The target is a histidine kinase/HSP90-like ATPase domain-containing protein from Pseudonocardiaceae.

Target sequence: MDRADVELTLAARPAHLSTVRAVAKAIARPLPGLAVDLVIAVDEACGTLIARARRHALLVCRFVRDGDSVRFRAQVRSSAVTVPDHRSLYWRVVSSVTDTVATWVDGDGLLHVELRCRA

Starting minibinder: MSEEQDNALEELINNGGVEPSELLGVDKIEVVVIELFKTDKVREYLIILYLYDKDGNLLDIVTLRVTLEKN

In silico complex, binder last:
Amino acid sequence: MDRADVELTLAARPAHLSTVRAVAKAIARPLPGLAVDLVIAVDEACGTLIARARRHALLVCRFVRDGDSVRFRAQVRSSAVTVPDHRSLYWRVVSSVTDTVATWVDGDGLLHVELRCRA
Amino acid sequence: MSEEQDNALEELINNGGVEPSELLGVDKIEVVVIELFKTDKVREYLIILYLYDKDGNLLDIVTLRVTLEKN
């Protein structure tokens, strides 16, 4: 089973979500049962990061497909110091389609998401 | 054989991958693919997409670093 590692850097703008979805689909292509869940998770996570990003921030995403799973991580320079409420629609959607999900703001003001989808 | 391991990357590049948004005003996309590393087991690429409007102004840059490994 082959491994693929894709890092994607683009402006943190809603218009670029289609690019993030396209990369997610490409990464998950060998695992078609996983692709729908991954696209949903990535779309919601990146949309959330973009909504909280500083003006002119870059969204940095990384996809790692290894075996029957994909791990996704994304970060953005954030204008907010808090993560989404764990009762929010964000947490409900992302947790429903992933094995694991974590969201945090680090000491440098970057808002992070890390998640994994397994087939 | 080794080239077929992950045709998804090539399809992404060949199909343009990035769809212009009406809000962005993108007319043209230039793609630069740089092969950073190649062995029997590993291939690594840097892919840079330059997004232009109809007047030729650069609107945005999208960068991908792709590493494909055979086990």

All structures and effects on binding here were computed, not measured, and may be mistaken.

The first variant, N7K, left predicted binding about the same, so the starting design remained the reference. Neither Asn7 nor Lys7, in the binder's first helix, made a lasting contact with the target, so the added charge apparently had nothing to pair with.

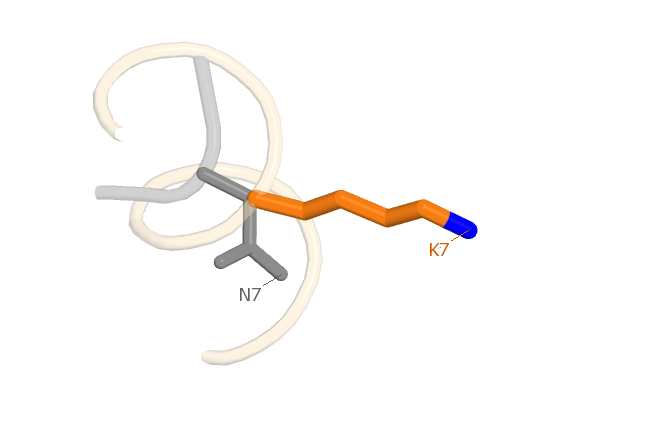
N7K, with the old side chain in gray and the new one in orange; target residues, blue in the close-ups, are too distant to appear here. Here and below, any dashes link polar atoms that lie close in one sampled model; the description keeps to bonds found in a majority of the models.

G17L was predicted to improve binding and became the reference. In a binder loop, Gly17 had only grazed target Ala22, whereas Leu17 rested against Thr19 of the same target helix. Binder Leu12 also picked up target Ala26. The added nonpolar surface probably helped cover that helix.

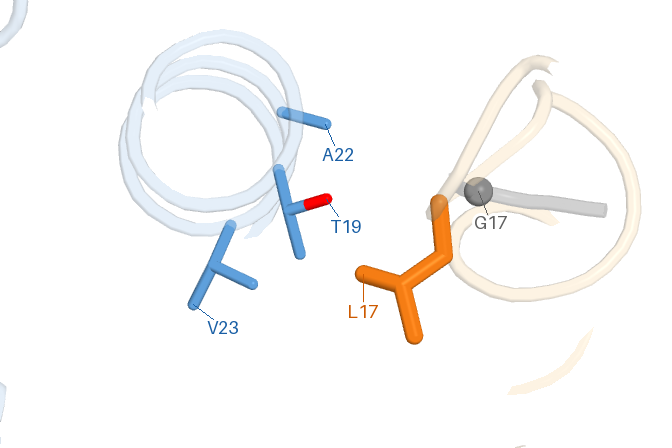
G17L beside target Thr19, Ala22 and Val23.

L68V was disfavored by the calculation and was dropped. Leu68, in the binder's third strand, had packed against target Ala4, while the shorter valine met Asp2 instead. Packing was also lost from binder Gln5, Leu12 and Glu69 to target Asp2, Val23 and Arg3, respectively. Leucine's reach seemed to help seat this end of the strand.

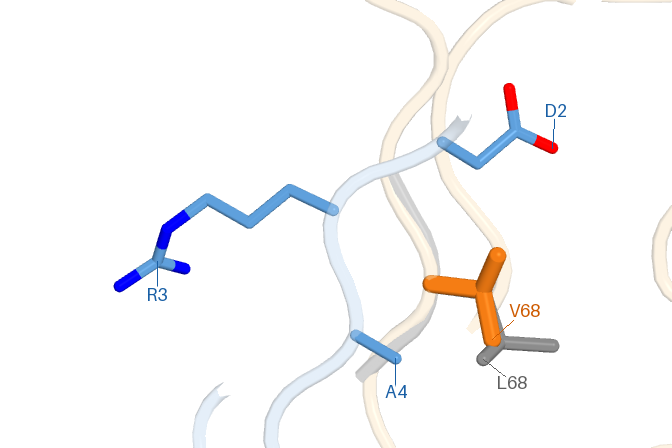
L68V with target Asp2, Arg3 and Ala4.

With L24P, computed binding went up, and the swap was carried forward. In the reference, the binder's loop residue Leu24 had no consistent partner, but Pro24 sat against target Ala15. Proline restricts the backbone and may have held the loop in a suitable shape. Binder Gln5 also gained contacts with target Pro30 and Arg65, and binder Ala8 with target Arg29.

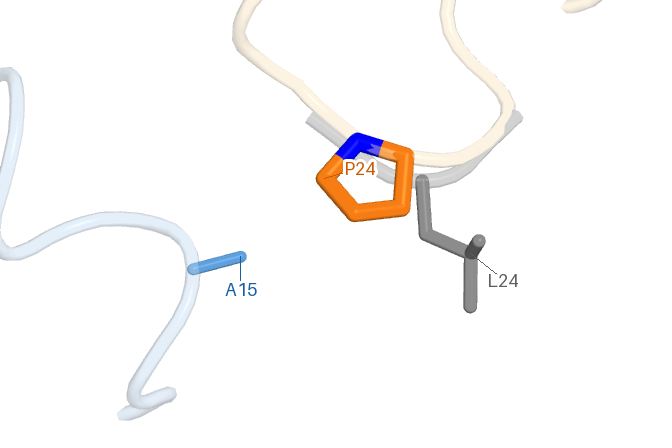
L24P next to target Ala15.

A8L was predicted to boost binding and joined the reference. On the binder's first helix, Ala8 had touched target Arg29, while Leu8 reached Ala26 and Ile27, a nonpolar patch that plausibly suited the larger hydrophobic side chain. Nearby, binder Glu4 met target Pro30 and binder Glu11 met target Ala26. Binder Gln5 traded its packing against target Pro30 and Arg65 for a hydrogen bond to the backbone of target Arg3.

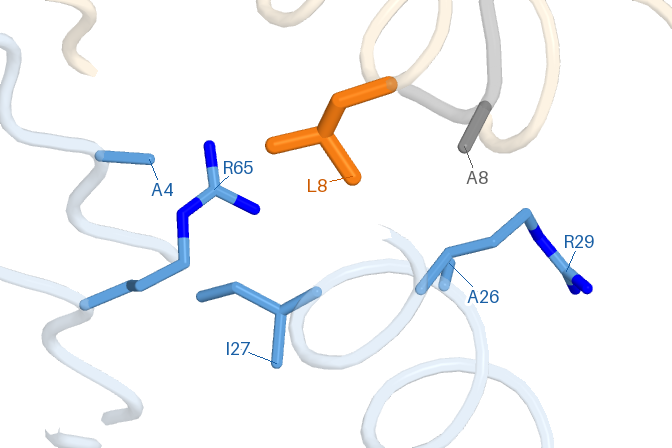
A8L among target Ala4, Ala26, Ile27, Arg29 and Arg65.

L23I made little difference to the calculation and was not kept. The binder's loop residue Leu23 had skimmed target Ala15, His16, Ser18 and Thr19, and isoleucine settled onto Ala15. Binder Glu22 added a backbone hydrogen bond to target Ser18, and binder Asp60 leaned on target His16, but these extra contacts brought no clear predicted benefit.

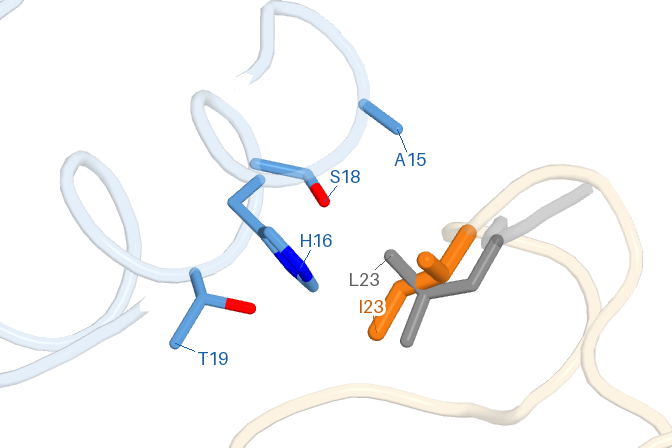
L23I near target Ala15, His16, Ser18 and Thr19.

Computed binding held steady with E11D, and the reference stood. Like Glu11, the shorter Asp11 on the binder helix touched target Ala26 and formed a salt bridge with Arg29. It also packed against that arginine, as did binder Asn7. Either acid seemed able to span the gap.

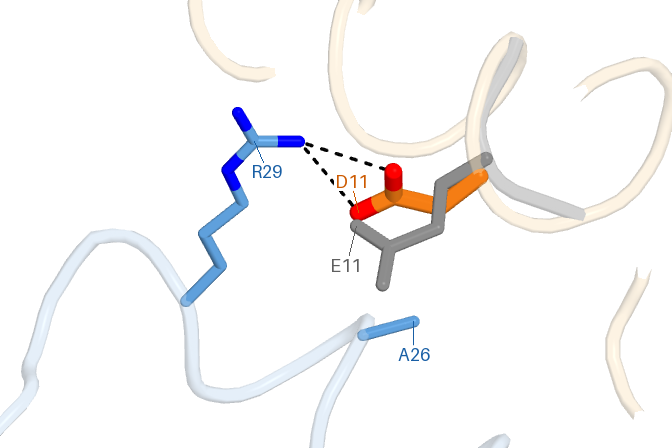
E11D facing target Ala26 and Arg29.

E4D+E69Y was neither favored nor disfavored by the calculation and was set aside. In the binder helix, Asp4 kept the contact with target Pro30 but lost the packing and salt bridge with target Arg65. In the third strand, Tyr69 preserved backbone pairing and packing with target Arg3, without the salt bridge. Binder Ser2, Gln5 and Asn71 lost contacts with target Asp2. Neither salt bridge looked essential, although the swaps could have offset each other.

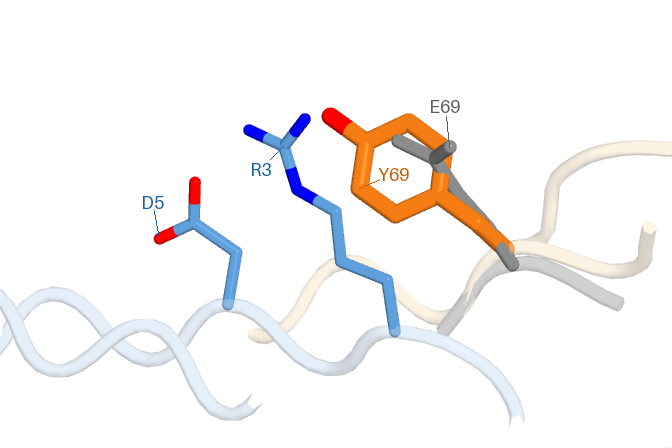
E69Y alongside target Arg3 and Asp5.

V18Q+V66M was predicted to impair binding and was discarded. Val18 in the binder loop had lain against target Thr19, while the polar Gln18 found no stable partner. In the third strand, Met66 retained valine's contact with target Val6. Binder Leu17 lost target Ala22 and Val23, although binder Leu12 gained target Val23 and Ala26, and binder Glu22 gained target Ser18. Looser loop packing was a plausible cause, but the longer methionine could also have been responsible.

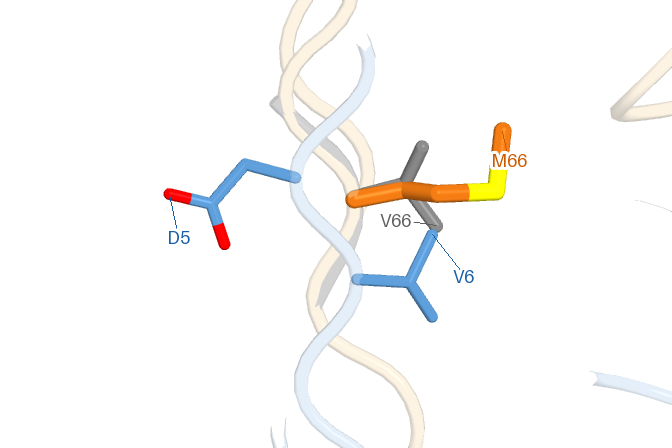
V66M opposite target Asp5 and Val6.

L64I left computed binding essentially unchanged and was not adopted. Both isomers packed from the binder's third strand against target Leu8, and binder Leu12 gained a contact with target Val23. The site appeared to accept either hydrophobic shape.

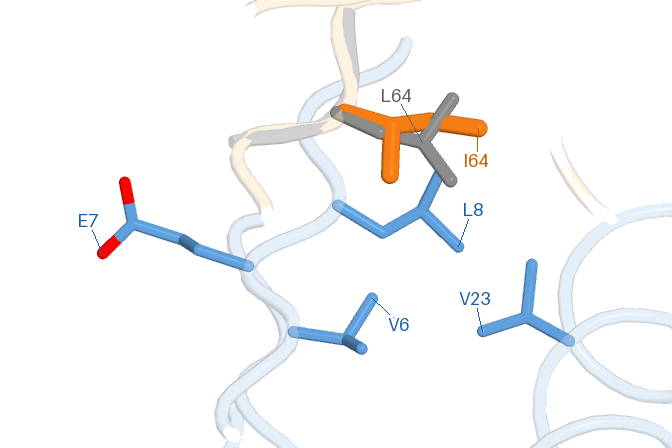
L64I with target Val6, Glu7, Leu8 and Val23.

M1S+L17G was favored by the calculation and became the reference. At the binder's N-terminus, Met1 had made no persistent contact, whereas Ser1 formed a backbone hydrogen bond to target Asp2, and binder Ser2 lost its own bond to that residue. Restoring Gly17 gave up leucine's packing against target Thr19, Ala22 and Val23, leaving a faint touch on Ala22. Meanwhile, binder Leu12 gained target Val23, binder Glu22 made a backbone hydrogen bond to target Ser18, and binder Asp60 packed against target His16.

Leucine at 17 had been favored earlier, and the contacts did not fully explain the turnaround. Its value may have changed once Leu8 and Pro24 were present, or Ser1 may have outweighed its loss. Neither swap was tested alone in this background.

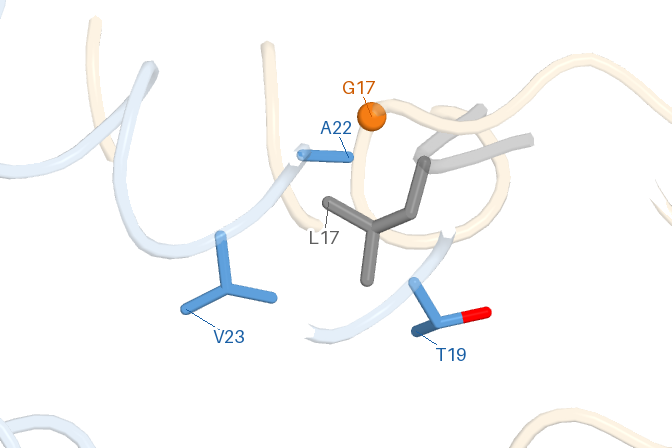
L17G beside target Thr19, Ala22 and Val23.

R65F had no appreciable effect on predicted binding, so the binder kept Arg65. Phenylalanine lost the salt bridge and side-chain packing with target Glu7 but maintained the backbone hydrogen bond. This suggested that strand pairing mattered more here than charge.

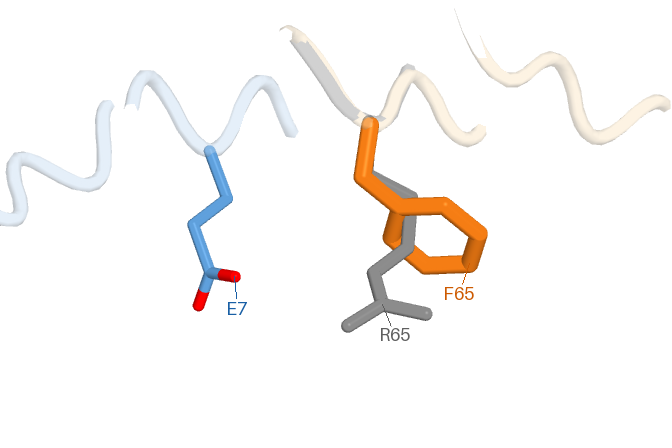
R65F across from target Glu7.

The calculation was similarly indifferent to L59D, which was not retained. Leu59, in the binder's third strand, had only brushed target Arg13, and Asp59 formed a salt bridge with it. Binder Asp60 already paired with that arginine, so another acid may have had little to add.

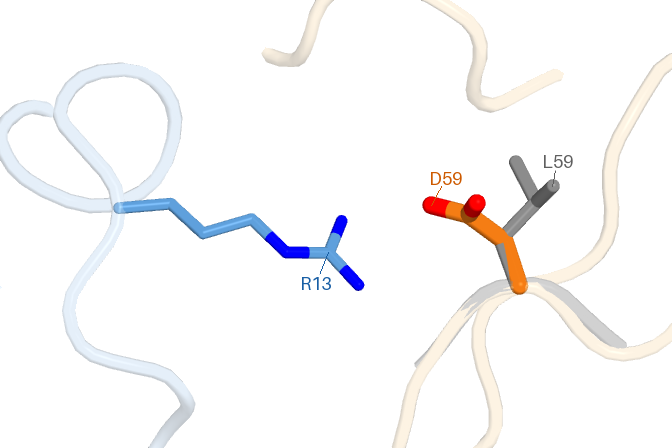
L59D near target Arg13.

E4D on its own came out level with the reference in computed binding and was left out. In this background, both Glu4 and Asp4 on the binder helix simply rested against target Pro30, so shortening the side chain cost no contact.

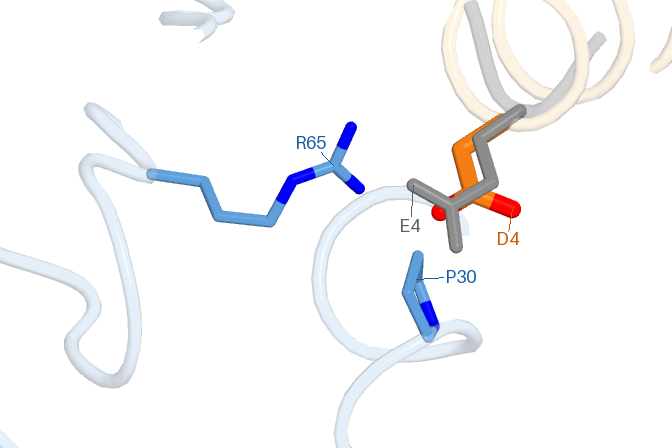
E4D with target Pro30 and Arg65.

L12W+N71L was predicted to diminish binding sharply and was rejected. Binder Leu12 had bridged Val6 on the target's strand and Val23 on its helix, while Trp12 lay against Ala22 and Val23. At the binder's C-terminus, Leu71 lost the packing and hydrogen bond that Asn71 had made with target Met1. Binder Gln5 also lost its bond to target Arg3, and binder Leu8 and Glu11 lost target Ile27 and Ala26, respectively. The bulky indole may have displaced the binder helix, though the two swaps were not separated.

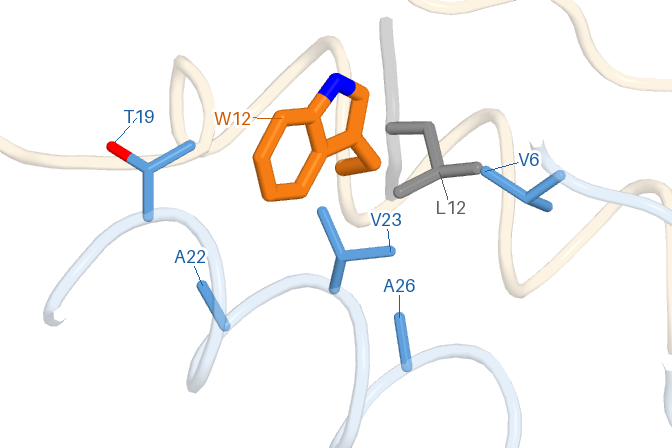
L12W among target Val6, Thr19, Ala22, Val23 and Ala26.

With N71D, predicted binding stayed about where it was, as did the reference. The binder's terminal Asp71 preserved the packing on target Met1 and the hydrogen bond to its backbone, and added a backbone bond to target Asp2. A polar residue of similar size seemed an adequate substitute.

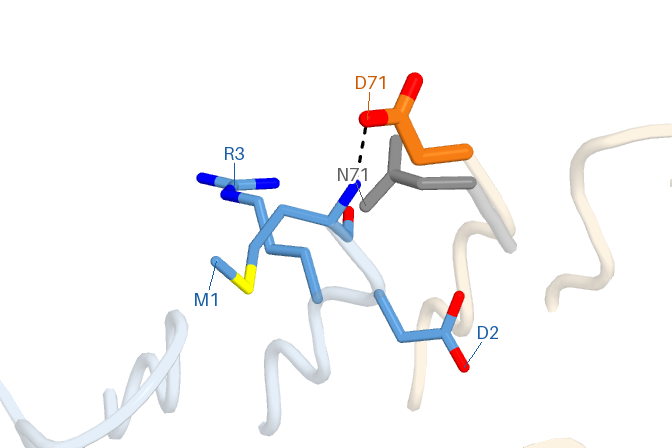
N71D next to target Met1, Asp2 and Arg3.

E11V was neutral in the calculation and was not taken up. Valine on the binder helix still touched target Ala26 but could not form the salt bridge with Arg29, implying that this charge pair was dispensable.

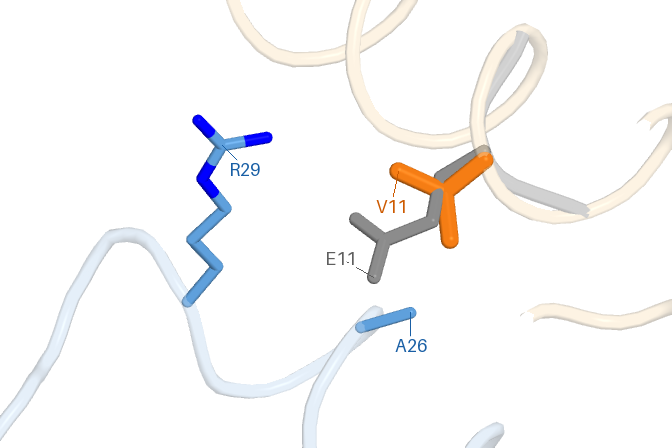
E11V facing target Ala26 and Arg29.

The best design overall carried M1S+A8L+L24P, with position 17 back at glycine. Its computed binding was far better than the start's, and its interface was predicted with confidence.

Final sequence: SSEEQDNLLEELINNGGVEPSELPGVDKIEVVVIELFKTDKVREYLIILYLYDKDGNLLDIVTLRVTLEKN

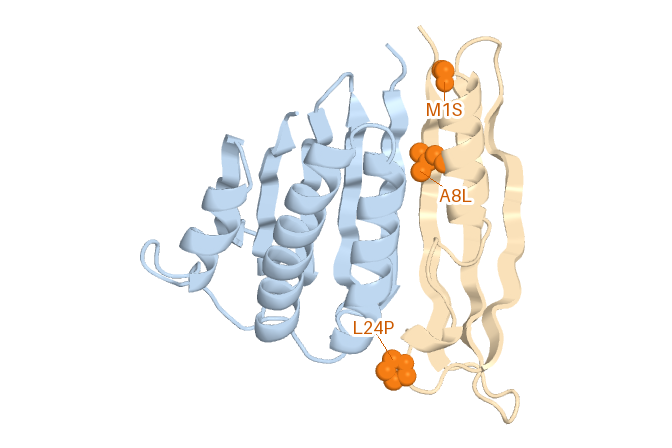
The final complex, with the target in pale blue, the binder in pale orange and side chains that differ from the start as orange spheres.

For this target, the predictions favored a binder strand paired through the backbones of Thr63, Arg65, Thr67 and Glu69 with target Thr9, Glu7, Asp5 and Arg3. Hydrophobic binder residues at 62, 64, 66 and 68 covered target Leu10, Leu8, Val6 and Ala4, with leucine or isoleucine accepted at 64 and leucine preferred to valine at 68. On the binder helix, the favored arrangement placed Leu8 on target Ala26 and Ile27, and Leu12 between target Val6 and Val23. In the loop, it placed proline at 24 against target Ala15.

Salt bridges from binder positions 11, 59 and 65 made little predicted difference, while the one from Asp60 went untested. The calculations argued against shortening binder Leu68 and, with less certainty about which swap was responsible, against combining Gln18 with Met66 or, especially, a bulky Trp12 with leucine in place of a small polar residue at 71.